# Editing a nanobody against EPIC1

The target was EPIC1, a cystatin-like cysteine protease inhibitor from Phytophthora.

Target sequence: MTFLRPILALLAATALVTTSAQVDGGYSKKEVTPEDMELLQKAQSNVSAYNSDVTSRICYLKVDSLETQVVSGENYKFHVSGCSVNSDNELGGCANQNCESSKYDIVIYSQSWTNTLEVTSITPVK

Starting nanobody, numbered sequentially along the chain: QVQLVESGGGSAQPGGSLRLSCAVSGSTFTILFMGWFRQAPGKQRELVARIYSDYAFKNYADSVKGRFTISRDNGWNTVYLQSNSLKPEDSAVYYCNVILEDEDTGRVYGYWGQGTQVTVSS

This is the structural model for those sequences.
Amino acid sequence: MTFLRPILALLAATALVTTSAQVDGGYSKKEVTPEDMELLQKAQSNVSAYNSDVTSRICYLKVDSLETQVVSGENYKFHVSGCSVNSDNELGGCANQNCESSKYDIVIYSQSWTNTLEVTSITPVK
Amino acid sequence: QVQLVESGGGSAQPGGSLRLSCAVSGSTFTILFMGWFRQAPGKQRELVARIYSDYAFKNYADSVKGRFTISRDNGWNTVYLQSNSLKPEDSAVYYCNVILEDEDTGRVYGYWGQGTQVTVSS
């Protein structure tokens, strides 16, 4: 008698939790770690990892912040300061050049269990 | 007025070690990162290792991972490259690189050292 009431309440709470947990993910702020920096360098320095629609070519100077979004895998949005470059050899961290830095958002899709990394966008920011 | 002075190059036997140093002076700008590149005859200059001031990040070329270690002193005056298990294909001129930022203007400057020769042969 009393045990049936707690079971029904648990099922209802579980259903409500799962319904409210269906909020499609926006980006959440993440503290940048050395592993995040390795992910950025590995993907952004490698033109073979770029989606064919990504035409911007930059080198990055520093990462200002990072946001992540859970998908089937994870999207990493790096907010970087960087410079335009003229060659695929100059991708990744900047090596030289007197430049005026600009802000860019770099989005990288990561699926660790398949070793998938893809640069899906590089967008100038005002 | 920025000066980069490399040292520690020279000859080594296969399997030997060298420690490269690069001393940076002449600027009060913030160091964003420092690193080592190398260039063998007939080849393009390539990244060897880079150390960033942020996030304790170090980046290595695949060809040197596990053999080379980049480090710096606490004042960011000097960057080091400990080069172990040397191979003949590591023979090159090694160049120090530093990226500085003027935080007041956001202007960024890159500098290169003069290069130091590393030769690995019997």

All structures and binding outcomes here came from computed predictions, not measurements.

## The CDR3 loop and the CDR2 aromatics

The first mutant, G106R in CDR3, was predicted to bind about as well as the starting design, which remained the baseline. Glycine had only grazed target S101. The arginine formed a backbone hydrogen bond with it but brought a positive charge near target K103, and the two effects may have cancelled.

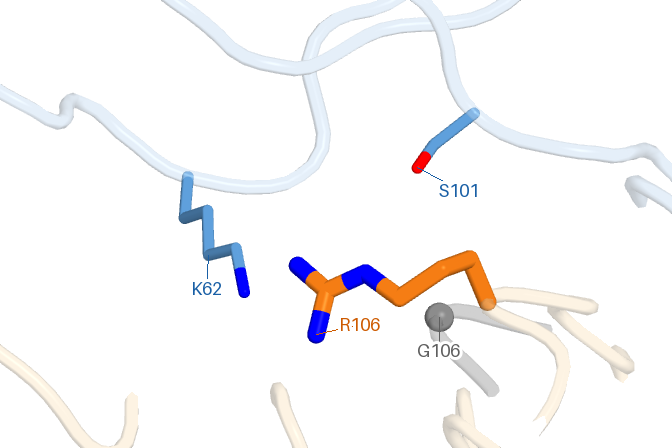
G106R beside target K62 and S101, with the old side chain in gray, the new one in orange and target residues in blue. The close-ups each come from a single predicted structure, whose polar contacts are dashed; the text counts only contacts that most of the models share.

Y55F+F57N, in CDR2, was expected to be a far weaker binder. Y55 had rested against target V32, M37 and V63 and hydrogen-bonded to the V63 backbone, while F57 had covered M37, E38 and Q41 on the target's helix. Neither replacement kept a lasting contact. The pose moved, and other interactions went too, including the salt bridge from binder E101 to target K62. These aromatics probably anchored the loop, though neither edit could be blamed individually.

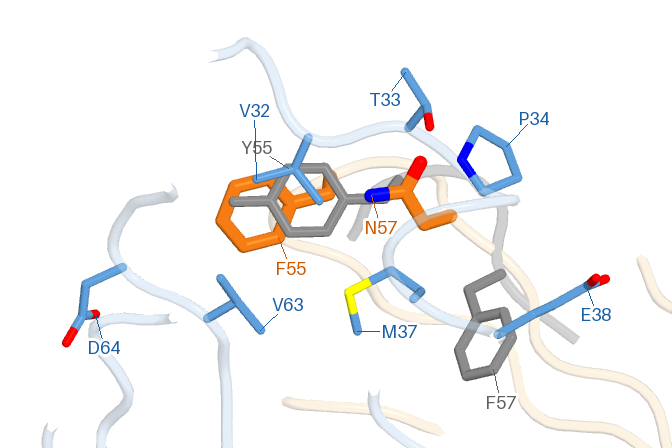
Y55F+F57N with target V32, P34, M37, E38, V63 and D64.

F57Y was predicted to bind better and became the baseline. The tyrosine stayed against target M37 and E38, traded Q41 for P34 and added a hydrogen bond to E38. Farther away, binder G110 gained a backbone hydrogen bond with target Q97. A ring with a polar tip plausibly suited a helix that offered both a methionine and a carboxylate.

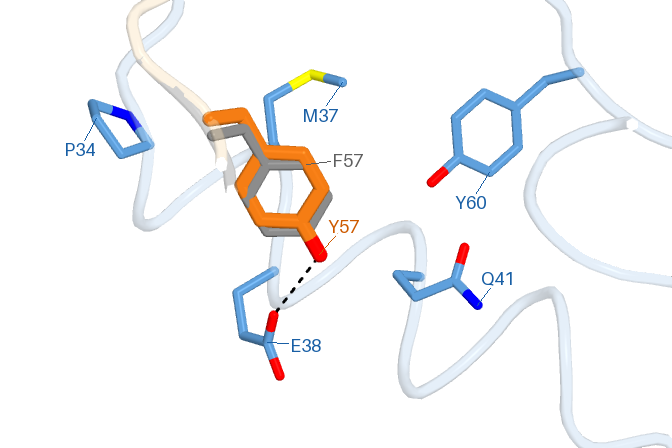
F57Y with target P34, M37, E38, Q41 and Y60.

Y52I, also in CDR2, left predicted binding essentially unchanged and was not kept. Isoleucine leaned on target Y60 as tyrosine had. In CDR1, binder L32 picked up target K62, and binder F33 picked up target Y60 and G93, while binder G106 lost a hydrogen bond to target S101. Position 52 apparently did not need an aromatic ring.

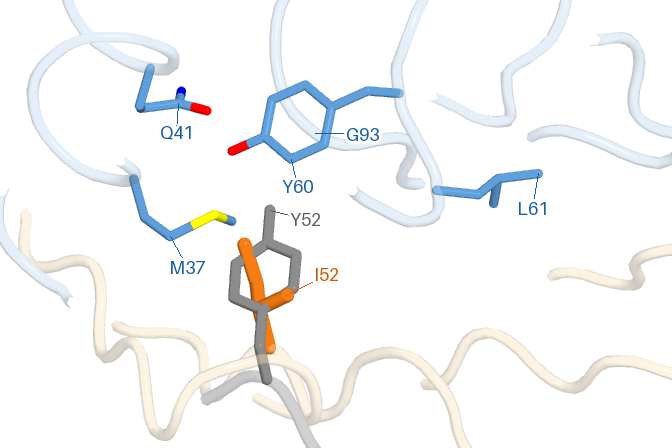
Y52I with target M37, Q41, Y60, L61 and G93.

With Y52K, the nanobody was predicted to bind far worse. The model found no reliable placement for it, so no new contacts could be read. Since tyrosine and isoleucine both served against target Y60, a likely cause was the cost of burying a charge at a site suited to hydrophobic side chains.

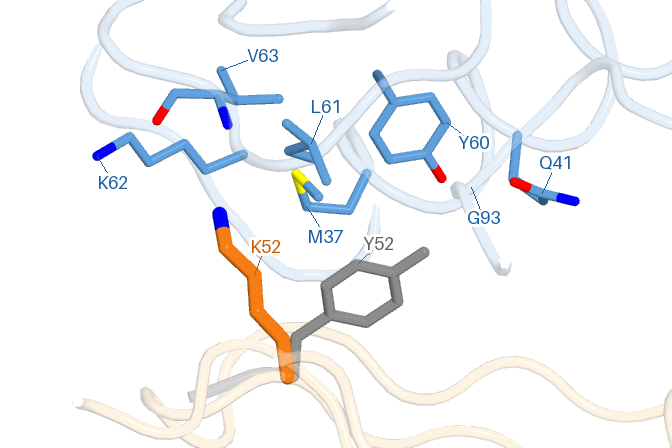
Y52K laid onto the baseline's pose, with target M37, Q41, Y60, L61, K62, V63 and G93.

## The flank of CDR3 and the CDR2 turn

The CDR3 edit R107E was expected to give a much weaker binder. Arginine had lain against target E100, and the mutant had no dependable docking position. Reversing the charge would have put two carboxylates close together, so repulsion was a reasonable explanation.

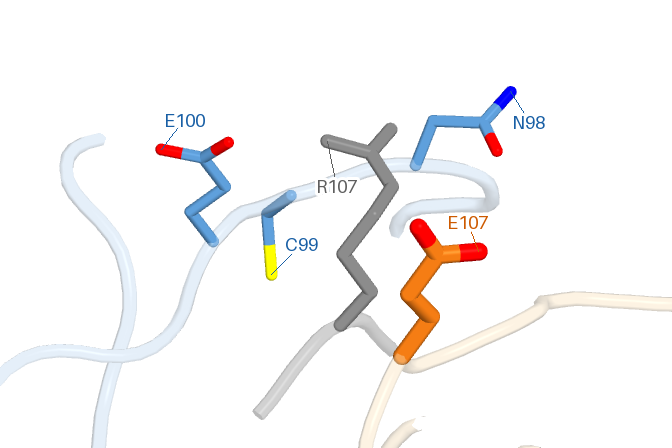
R107E laid onto the baseline's pose, with target N98, C99 and E100.

D54S+A56D, in CDR2, was predicted to bind worse and was dropped. Serine settled against target K62, which the original aspartate had only brushed. At position 56, alanine's faint contact with target P34 gave way to an aspartate with no consistent partner. The backbone bond between binder G110 and target Q97 also disappeared. The contacts did not show which edit was responsible.

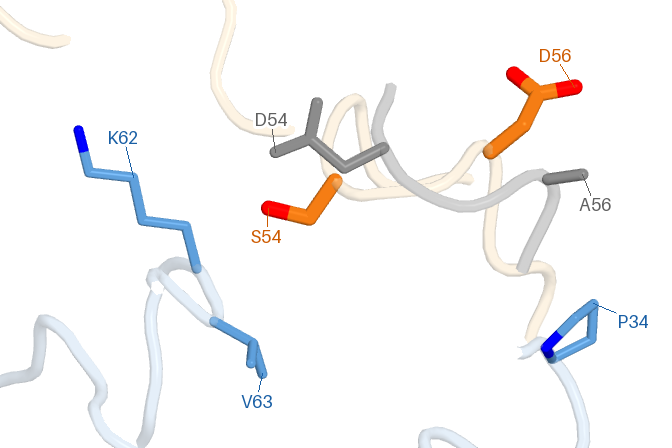
D54S+A56D with target P34, K62 and V63.

G110P, in CDR3, was expected to be a stronger binder, and it replaced the baseline. Glycine's backbone hydrogen bond with target Q97 was lost, but the proline ring nestled against target N96, Q97 and N98. Binder R107 gained a hydrogen bond to target N98, and binder Y109 came to rest on the same residue. Proline restricts the backbone, so it may have held CDR3 in a shape that matched this target loop while also adding contact surface.

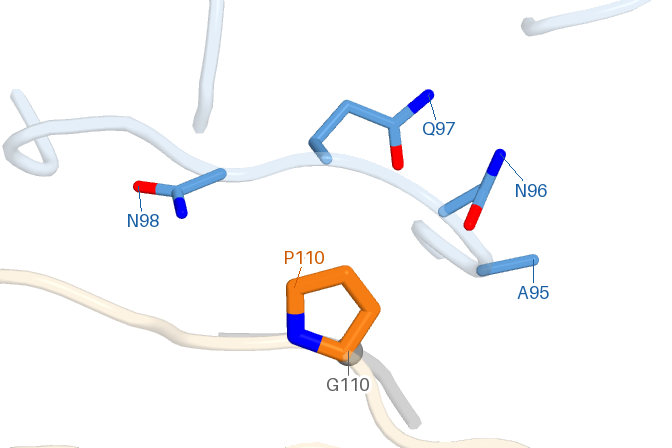
G110P with target A95, N96, Q97 and N98.

For G106L, predicted binding was about level with the baseline, and glycine stayed. Both residues hydrogen-bonded to target S101 through their backbone, and the leucine side chain found no partner of its own.

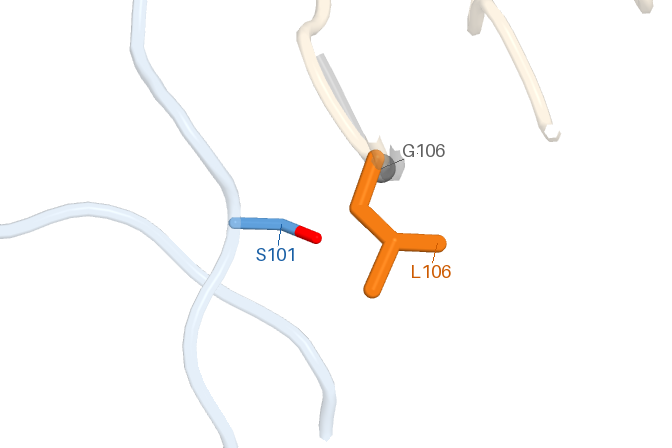
G106L beside target S101.

## CDR1 and the contacts around the target's strand

F33I+D54S was predicted to bind better, and both edits were carried forward. In CDR1, phenylalanine had contacted target C94, whereas isoleucine lay against L61 on the target's strand. S54 turned a marginal contact with target K62 into a closer one and hydrogen-bonded to the backbone of target V63. Binder R50 gained a hydrogen bond to the target C94 backbone and a contact with A95. Binder Y52 reached target G93, although binder Y55 left target M37.

The smaller side chains may have let the nanobody sit more snugly, but neither edit was tested alone. D54S had now appeared in both a worse and a better pair, so it could not be given the credit.

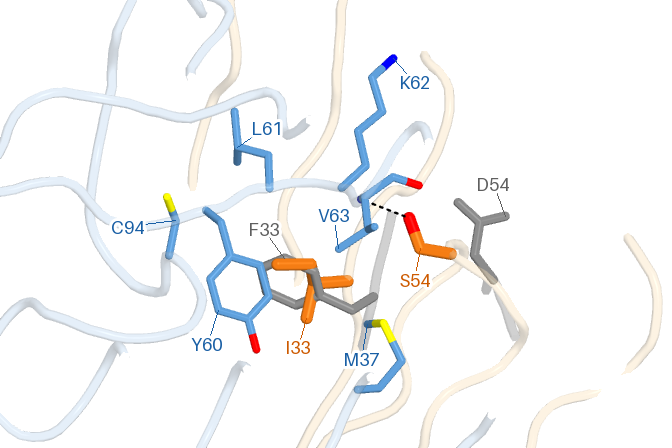
F33I+D54S with target M37, Y60, L61, K62, V63 and C94.

On this new baseline, G106L was predicted to bind far worse. The backbone hydrogen bonds to target S101 dwindled to a glancing contact, and binder R50 lost target A95. The same edit had been neutral before F33I+D54S, so its effect seemed to depend on the rest of the nanobody. The contacts did not reveal why.

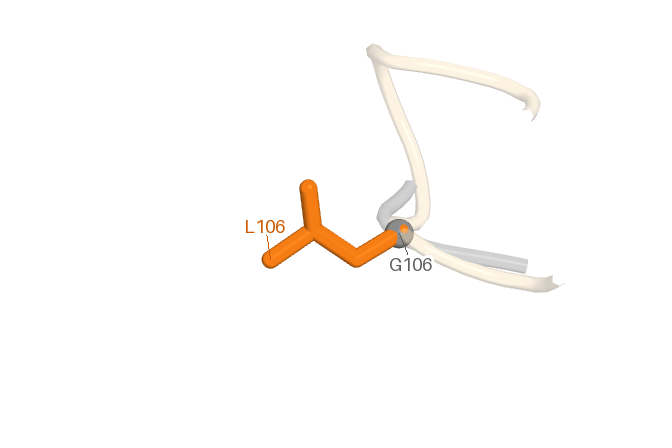
G106L with the earlier binder laid onto the mutant's pose, where no target residue is near enough to be drawn.

Y57F+I99V was expected to be neither a stronger nor a weaker binder, and was not adopted. Phenylalanine still covered target M37, E38 and Q41, without the hydrogen bond to E38. In CDR3, the shorter valine kept target A95 but no longer reached C94, and binder R50 also lost target A95. The hydroxyl at position 57, favored earlier, looked dispensable in this setting.

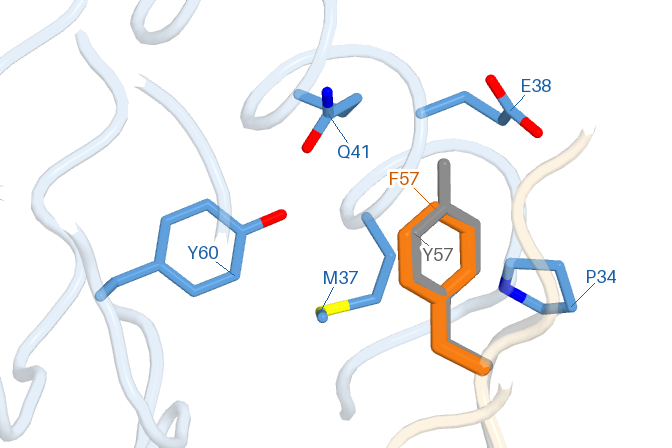
Y57F with target P34, M37, E38, Q41 and Y60.

## CDR3 along the target's loop

G106F was predicted to bind much worse. In place of a complex with glycine's backbone bonded to target S101, the model gave no trustworthy arrangement. The large ring may have been hard to fit into this turn, but without a structure the cause remained uncertain.

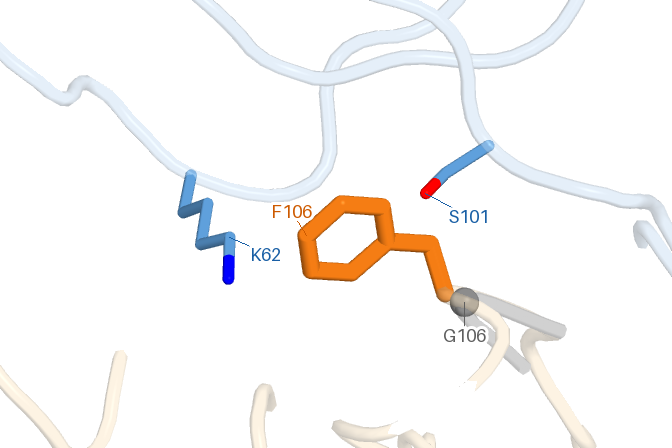
G106F laid onto the baseline's pose, with target K62 and S101.

G106L+R107K made little difference to predicted binding, so the baseline stood. L106 retained the bond between its backbone and that of target S101. Arginine had hydrogen-bonded to target N98 and lain along N98 and C99, whereas lysine only skimmed target C99 and E100. Binder E101 gained a hydrogen bond to target S101, while binder R50 lost target A95 and binder Y109 lost target N98.

Because G106L alone had fared far worse on this baseline, lysine appeared to offset it, perhaps by leaving the loop freer to adjust. Unlike glutamate, it also preserved the positive charge near target E100.

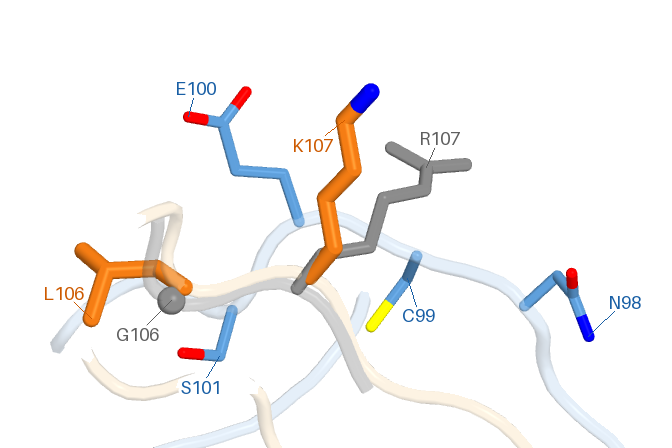
G106L+R107K with target N98, C99, E100 and S101.

I99V alone was expected to bind much like the baseline and was not retained. Valine again kept target A95 and gave up C94, and binder V108 no longer rested on target C99. Either branched hydrophobic residue seemed adequate. This also suggested that I99V had not been masking a cost of Y57F in the earlier pair.

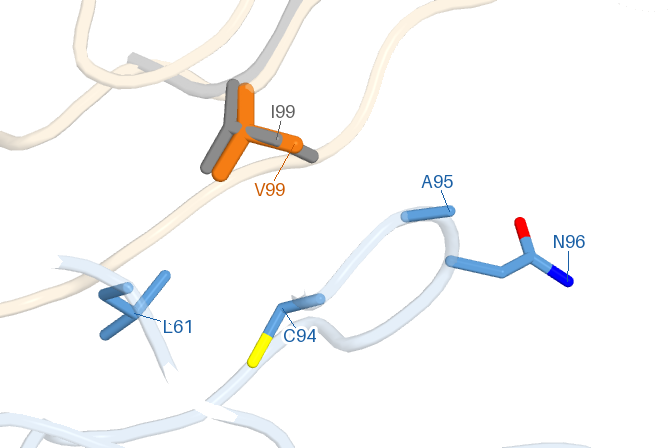
I99V with target L61, C94, A95 and N96.

## CDR2 against the target's backbone

S54W was expected to be a weaker binder. Tryptophan still touched target K62 but lacked serine's hydrogen bond to the V63 backbone. Binder Y55 lost its bond to the target D64 backbone, and binder R50 lost its hold on target C94 and A95. The bulky ring probably kept CDR2 from lying close to the strand.

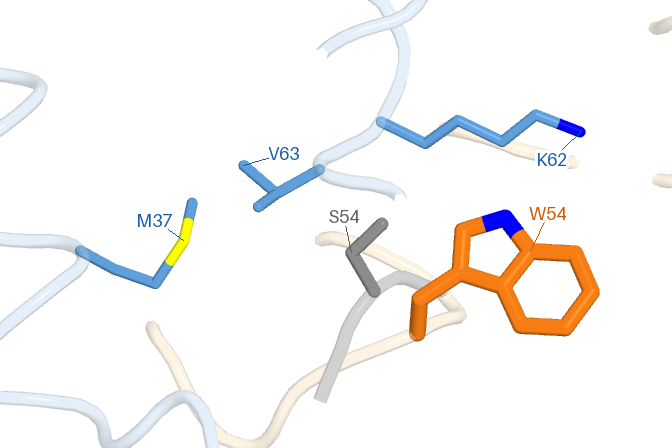
S54W with target M37, K62 and V63.

Y55D was predicted to bind worse. Tyrosine had lain against target V32 and V63 and hydrogen-bonded to the backbone of V63 and D64, whereas aspartate touched only target M37. Binder I33 gained target C94, but binder S54 lost its bond to target V63, and binder R50 lost target C94 and A95. A short, charged side chain seemed a poor substitute for a ring that could both cover the valines and reach the backbone.

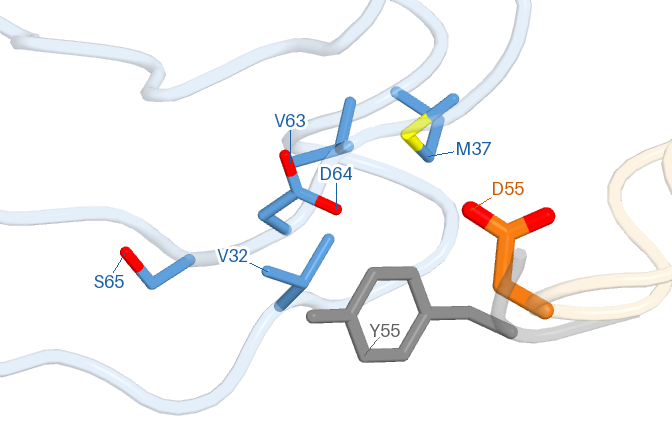
Y55D with target V32, M37, V63, D64 and S65.

## What the predictions favor

The best design carried F33I, D54S, F57Y and G110P. It was predicted to bind far better than the starting nanobody, with a confidently modelled interface.

Final sequence: QVQLVESGGGSAQPGGSLRLSCAVSGSTFTILIMGWFRQAPGKQRELVARIYSSYAYKNYADSVKGRFTISRDNGWNTVYLQSNSLKPEDSAVYYCNVILEDEDTGRVYPYWGQGTQVTVSS

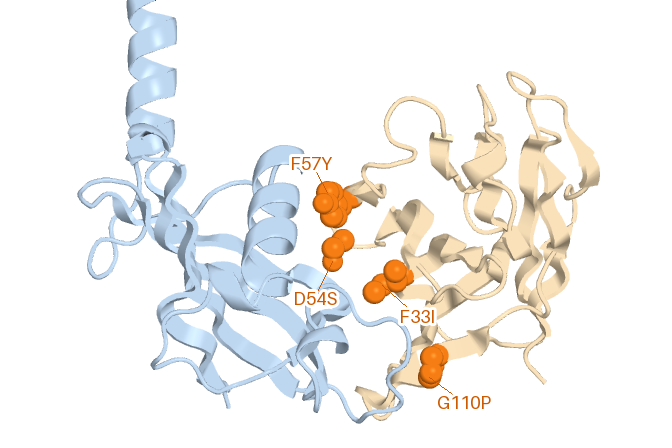
The whole final complex, with the target in pale blue, the binder in pale orange and side chains that differ from the start as orange spheres.

On the target's helix and strand, the predictions favored a CDR2 with an aromatic residue at 57 over target M37, E38 and Q41, and tyrosine at 55 against target V32, V63 and the strand's backbone. Binder position 52 accepted either tyrosine or isoleucine against target Y60. A small serine at 54, introduced together with isoleucine at 33, fitted along target L61 to V63.

Along the target loop from G93 to S101, the favored CDR3 had proline at 110, a positive residue at 107 and isoleucine or valine at 99. Glycine was the safest choice at 106, where the contact ran through the backbone. Binder R50 against target G93 to A95, and the salt bridge from binder E101 to target K62, also supported the modelled interface, though neither binder residue was edited.

The predictions argued against lysine at binder position 52, tryptophan at 54, aspartate at 55 and glutamate at 107, and against the pairs Y55F+F57N and D54S+A56D. Large side chains at 106 brought no gain and were sometimes very costly, so an edit tolerated on one baseline needed checking again on the next.